Side-chain replacements in a nanobody against an anti-sigma factor antagonist

The target, an anti-sigma factor antagonist from Chloroflexota: MMIETIHLKRCDLLTVKGRFDSNTSPDLEKALRASMDAGVYRIVLDMEGVEFFGSAAIRVLIATYKECRRWNRGDVLLARVPERIQRVFDIAGIAPLVKMYDDPVVAVGSF

The starting nanobody: QVQLVESGGGLVQAGGSLRLSCAASGFTSDPLAAHWYRQAPGKEREWVAAINFILDVTHYADSVKGRFTISRDNAKNTVYLQMNSLKPEDTAVYYCNVEAYDDSDDVVPYWGQGTQVTVSS

Structure prediction before any mutation:
């Protein structure tokens, strides 16, 4: 499991790889919290390398999404969500909430 | 091994109530969603209710809104369907469906065997 943050002019781009289960989701939460603590509420999550994204990770994502959208100060956008993970998001009921992009450059550019 | 066991069906008079249970076991990670379906004799299986376990958001078919309530007890891994103001039209076999991870990390539907609900007029 790997998380890399790139601080861009208008947002943070987080590249995430590997398995995000109950043991590793706290690391995802810390990385997203670090962006928000620095005053960055515009976040792109590039998910091409994600192998597993379990319930704990989805709860982290939703909590961050809600925080970033408070007072219209930002959003959490997803890029390159693998088809298998997109099915999980559909079943979990979060697909209508979180915007998804095929290209992380387009997601960044939307900010 | 994943098992879903439905219970609580039976014969009830119109206007009465029943509570169906779906006890789930053998999951390796938390399920994501549950549904109730029903199938009356000579009819296609129809969707009745859904609950999303992440957001606890519920959805209902128009034919049951206001009368049926889906809920869950996470501590017991059990999904419920509270059925009030029952009508003869509610007579059917009721099926529990749970969507959860399998051993290959795919999310798949699991089905119970069904429980009969008969509403007499």
């Amino acid at each position: 499991m790997m998380i890399e943050t790139i601080h861009l002019k208008r947002c943070d781009l987080l590249t995430v790889k590997g398995r995000f289960d109950s043991n590793t989701s706290p690391d995802l939460e810390k990385a997203l919290r670090a962006s928000m603590d620095a005053g960055v509420y515009r976040i792109v999550l590039d998910m091409e390398g994600v192998e597993f994204f379990g319930s704990a990770a989805i709860r982290v994502l939703i909590a961050t999404y809600k925080e970033c959208r408070r007072w219209n100060r930002g959003d959490v956008l997803l890029a390159r969500v693998p088809e298998r993970i997109q099915r999980v998001f559909d079943i979990a009921g979060i697909a209508p909430l979180v915007k998804m992009y095929d290209d992380p450059v387009v997601a960044v550019g939307s900010f | 091994q994943v098992q879903l066991v439905e219970s609580g069906g039976g014969l009830v008079q119109a206007g009465g109530s029943l509570r169906l249970s779906c006890a789930a076991s053998g999951f390796t990670s938390d399920p994501l969603a549950a549904h109730w379906y029903r199938q009356a004799p000579g009819k296609e299986r129809e969707w009745v209710a859904a609950i999303n376990f992440i957001l606890d958001v519920t959805h209902y078919a128009d034919s049951v809104k206001g009368r049926f309530t889906i809920s869950r007890d996470n501590a017991k891994n059990t999904v419920y369907l509270q059925m009030n103001s029952l009508k003869p039209e509610d007579t059917a076999v009721y099926y529990c469906n749970v969507e959860a991870y399998d051993d290959s990390d795919d999310v798949v539907p699991y089905w119970g065997q069904g429980t009969q609900v008969t509403v007499s007029s």

The site combined a hydrophobic, largely helical surface (target I58, I62, V88, I91, A92, I94 and L97) with a loop bearing F52 and the arginines R19, R59, R84 and R87. The binder initially set L32, E99 and V107 against target I91, while its CDR2 met the helix carrying S55 and its CDR3 reached F52, R19 and R84. Nanobody numbering is sequential along the chain. All structures and binding outcomes here were computed, not measured.

The first mutant, Y101F+D105P, had lower predicted affinity than the starting design. In CDR3, F101 still lay against target F52 and V88 but lacked the hydroxyl to bond to the target's F53 backbone. P105 gave up the aspartate's salt bridge to target R19 and backbone hydrogen bond to R84. Either replacement could have contributed.

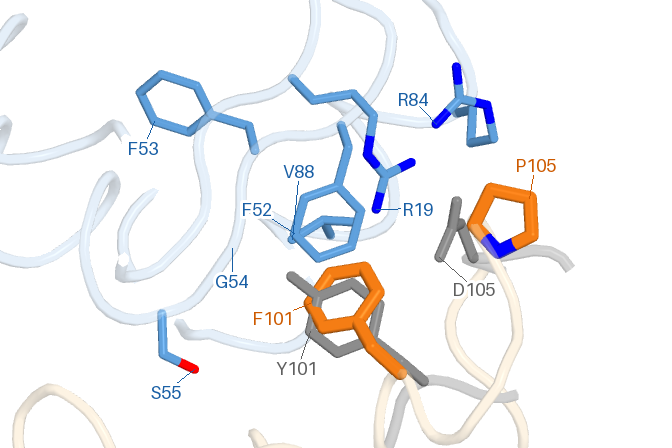
Y101F+D105P near target R19, F52, F53, R84 and V88, with old side chains gray, new ones orange and target residues blue. Each close-up shows one of several predicted models, with close polar atoms joined by dashes; the description keeps to bonds found in a majority of the models.

For F53L, the modelled association was on par with the current lead, still the starting design. Both side chains at this CDR2 position only grazed target R59. Binder L55 gained packing with target I62, G93 and L97, without evident benefit.

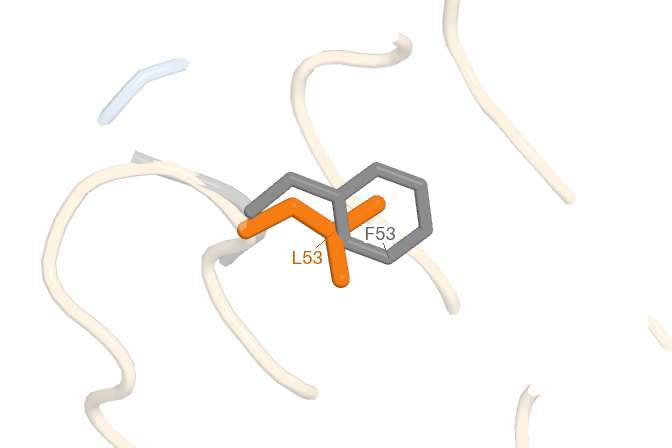
F53L, with no target residue near enough to draw.

N52V+L55I gave similar predicted affinity to the current lead. In CDR2, valine rested on target A92 as asparagine had, and I55 settled against target I62, G93 and L97, which leucine had only brushed. The closer hydrophobic contact brought no net gain, and neither replacement was kept.

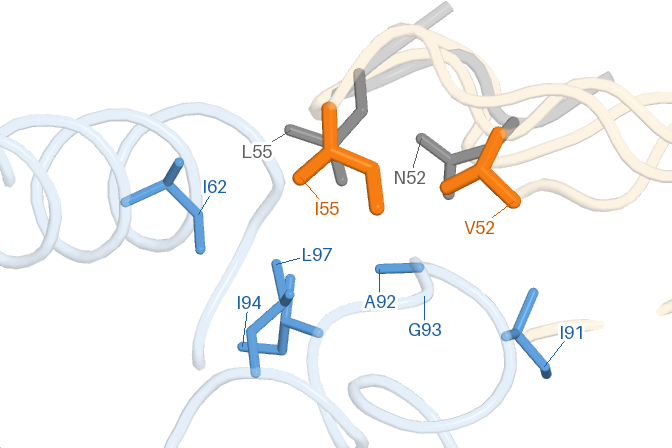
N52V+L55I beside target I62, A92, G93 and L97.

With I54W+V107L, predicted binding worsened. In CDR2, tryptophan extended the isoleucine's contacts with target S55, I58 and R59 to I62, while L107 in CDR3 retained target V88 and I91. The pose shifted, separating binder L32 from target I91 and binder Y101 from target F52. Added bulk may have displaced the binder.

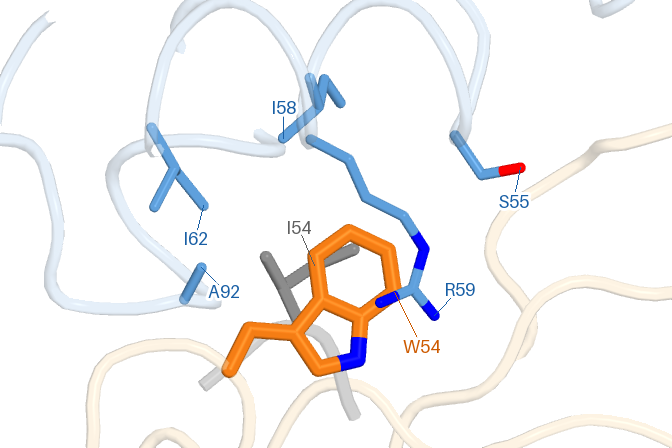
I54W against target S55, I58, R59 and I62.

Y101D+D105N sharply diminished predicted affinity. No reliable pose emerged, so the new contacts could not be read. Chemically, the pair put a carboxylate where a ring had covered target F52 and V88, and neutralized the partner of target R19, both plausible costs.

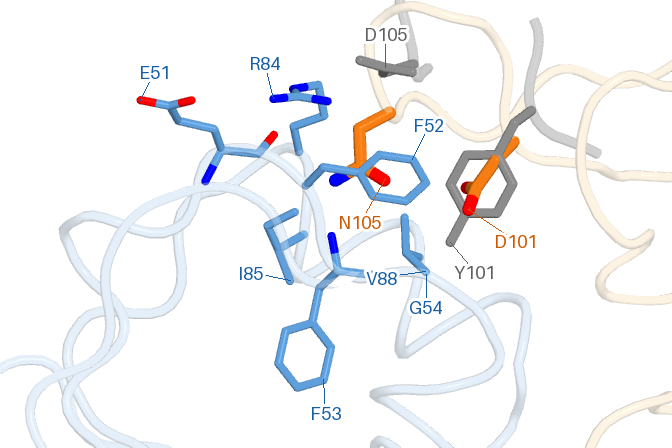
Y101D+D105N laid onto the earlier pose, near target F52, R84 and V88.

The binder carrying Y101S+V107I was expected to associate about as well as the current lead, which stayed. S101 traded the ring's packing for a hydrogen bond to target S55, and I107 touched target V88 and I91 only lightly. The pose moved, and new hydrogen bonds, from the binder's D30 backbone to target R59 and from binder H35 to the target's I91 backbone, may have compensated.

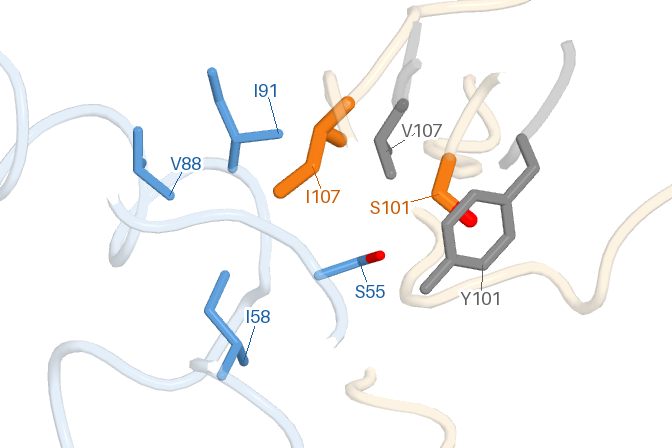
Y101S+V107I near target S55, I58, V88 and I91, with the old binder laid onto the new pose.

S29H+Y101F had higher predicted affinity and became the current lead. In CDR1, serine had made no steady contact, whereas histidine lay against target F52. F101 again lost the tyrosine's hydrogen bond and packed with target F52, G54 and V88. Flanking that target phenylalanine with rings seemed favorable, although neither replacement was tested alone.

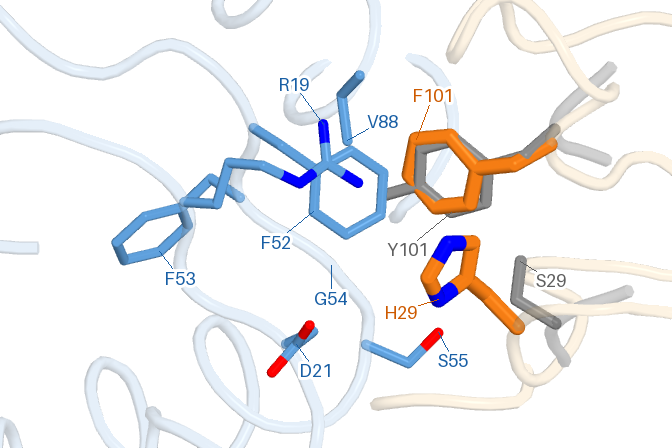
S29H+Y101F around target F52, G54 and V88.

With F53E, predicted binding held steady, and the current lead was unchanged. Binder F53 had hydrogen-bonded to target R59 through its backbone; glutamate barely reached that arginine and formed no salt bridge. As with leucine, the side chain seemed to matter little.

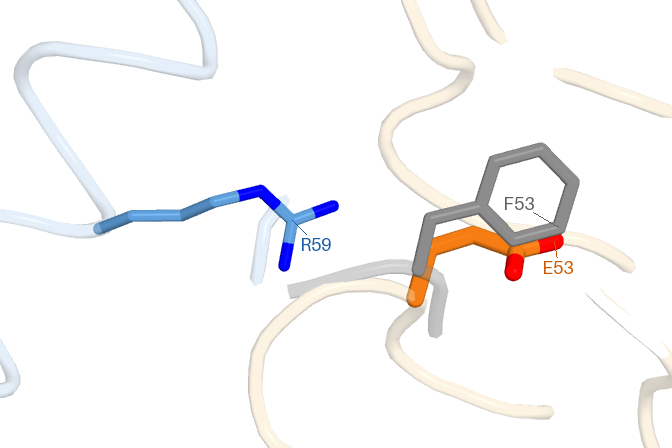
F53E beside target R59.

E99Y improved predicted affinity and was carried forward. Both residues at this CDR3 position packed against target I91, so the partner did not change. An aromatic ring probably suited that hydrocarbon side chain better than a carboxylate, which is costly to strip of water.

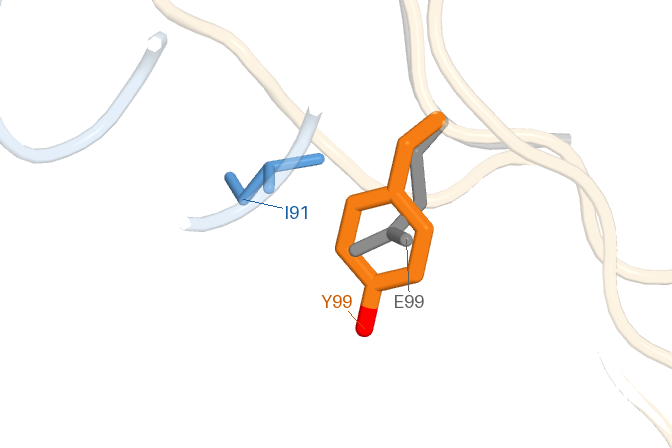
E99Y against target I91.

For Y99R+D106W, modelled association was disfavored relative to the current lead. R99 scarcely touched target I91, and W106 exchanged a salt bridge with target R84 for packing on R84 and R87. The backbone hydrogen bonds from binder D105 and V107 to those arginines also disappeared. The hydrophobic and polar contacts both suffered, so the cost could not be assigned.

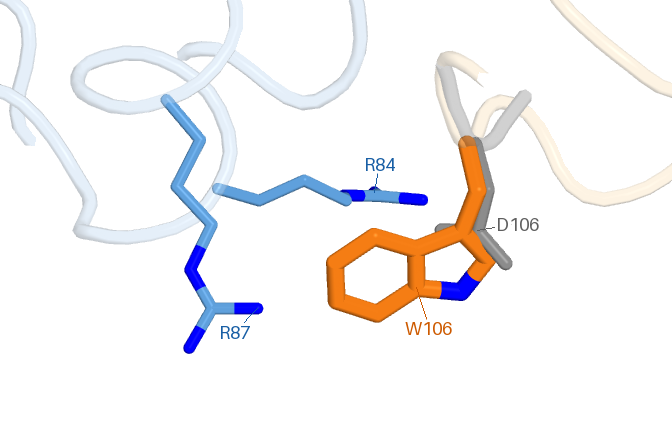
D106W beside target R84 and R87.

I54F came out lower in predicted affinity. Phenylalanine kept target S55, I58 and R59 and added I62 and A92, while binder D30 gained a salt bridge to R59. The added contacts did not explain the decline, though an aromatic ring may fit poorly here, consistent with the tryptophan mutant.

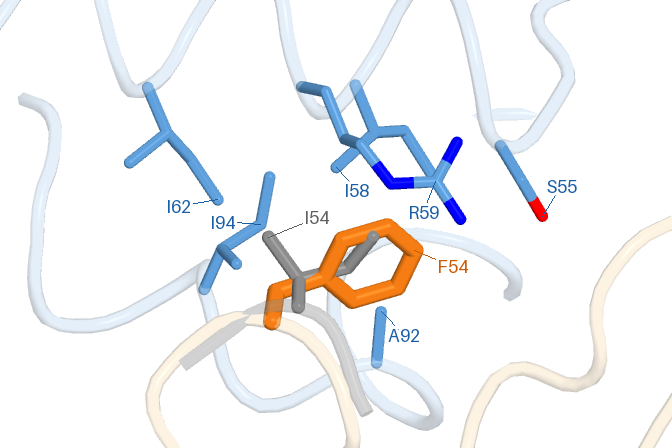
I54F among target S55, I58, R59, I62 and A92.

With I54V+V107S, computed binding worsened. The shorter V54 lost target R59 and picked up A92. S107 largely relinquished the valine's packing on target V88 and I91 and lost its backbone hydrogen bond to R87. A small polar residue seemed a poor match for that hydrophobic surface, but V54 may have shared the cost.

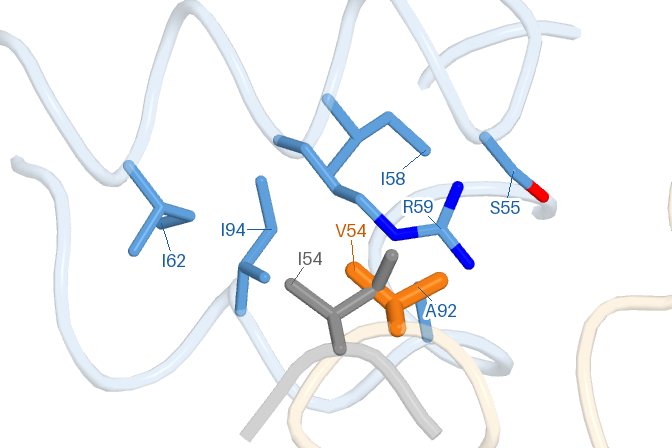
I54V near target S55, I58, R59 and A92.

A33K raised predicted affinity and joined the current lead. In CDR1, alanine had hardly reached target I91; lysine packed against it and hydrogen-bonded to its backbone. Lysine's long aliphatic stem and terminal amine plausibly served both purposes. Binder N52 also switched from packing on target A92 to bonding with its backbone, while binder L32 left I91.

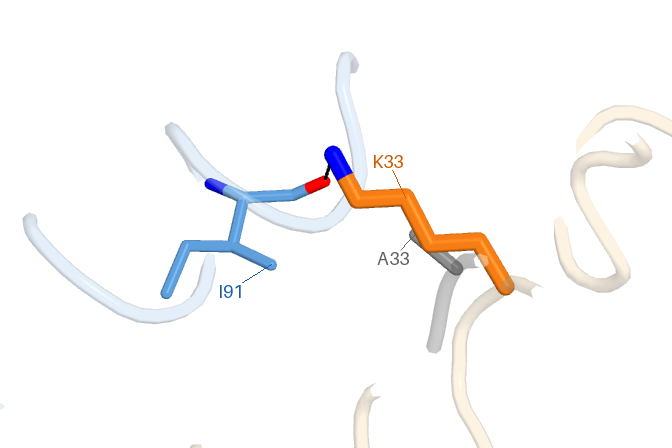
A33K against target I91.

For S104H, expected association matched the current lead, and serine stayed. Both residues hydrogen-bonded to target R84 through the CDR3 backbone, an interaction that needs no particular side chain.

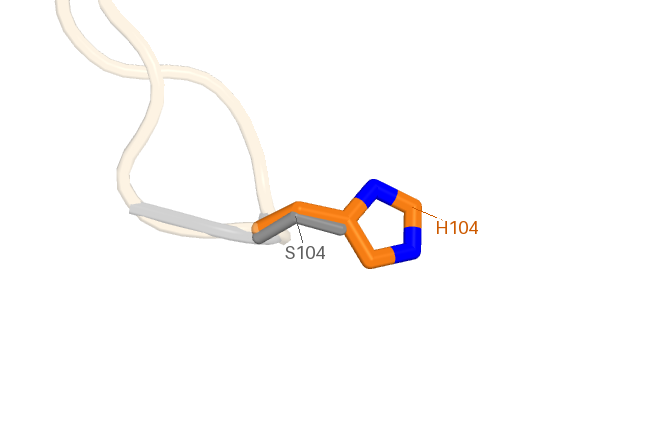
S104H, with no target residue close enough to show.

I54L gave similar predicted affinity and was not adopted. Leucine preserved packing with target S55 and I58 and added R59 and A92, while binder D30 formed a salt bridge to R59. An aliphatic residue of the same size was apparently tolerated, though the extra contacts earned nothing.

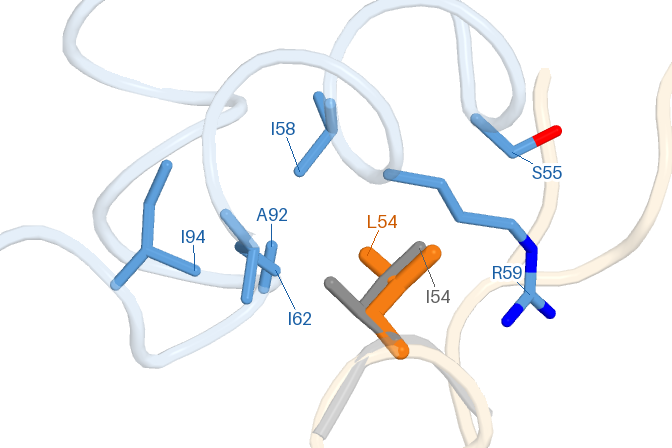
I54L among target S55, I58, R59 and A92.

With P31F, predicted binding worsened. In CDR1, proline had skimmed target S55 and phenylalanine merely skimmed R59, while neighboring binder D30 lost its backbone hydrogen bond to S55. Proline may have held the loop in the shape that bond required.

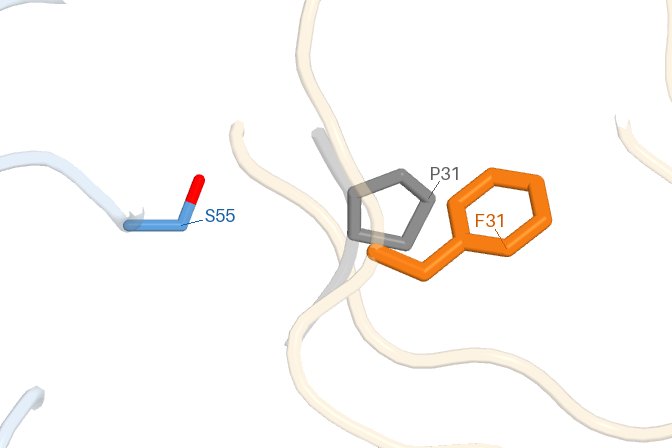
P31F near target S55.

The best design overall was S29H+A33K+E99Y+Y101F, predicted to bind far better than the start, with a confidently modelled interface.

Its sequence: QVQLVESGGGLVQAGGSLRLSCAASGFTHDPLKAHWYRQAPGKEREWVAAINFILDVTHYADSVKGRFTISRDNAKNTVYLQMNSLKPEDTAVYYCNVYAFDDSDDVVPYWGQGTQVTVSS

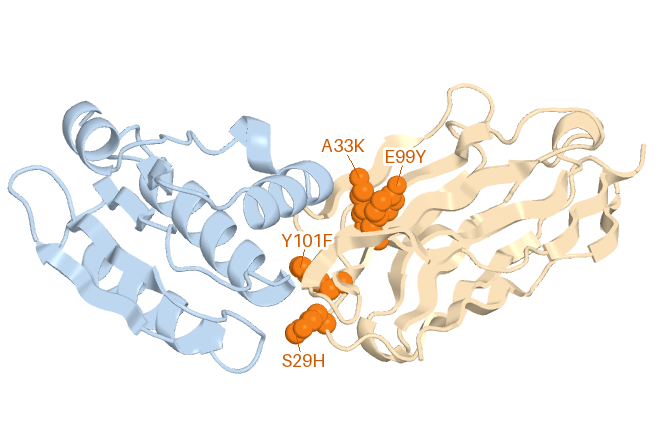
The final complex, target pale blue and binder pale orange, with side chains that differ from the start as orange spheres.

For this target, the predictions favored covering I91 with an aromatic residue at binder position 99, a lysine at 33 that also reached its backbone, and a valine at 107. They favored histidine at 29 together with phenylalanine at 101 around target F52, although a shifted pose could do without the ring at 101. Binder position 54 suited isoleucine or leucine against target S55 and I58, with L55 meeting target I62, I94 and L97. Aspartates at 105 and 106 paired with target R19 and R84, and every mutant lacking one fared worse, though each carried a second replacement. Positions 53 and 104 tolerated the replacements tried. The predictions argued against aromatic bulk at 54 and phenylalanine in place of P31 and, less certainly because they came in pairs, against arginine at 99, aspartate at 101 and serine at 107.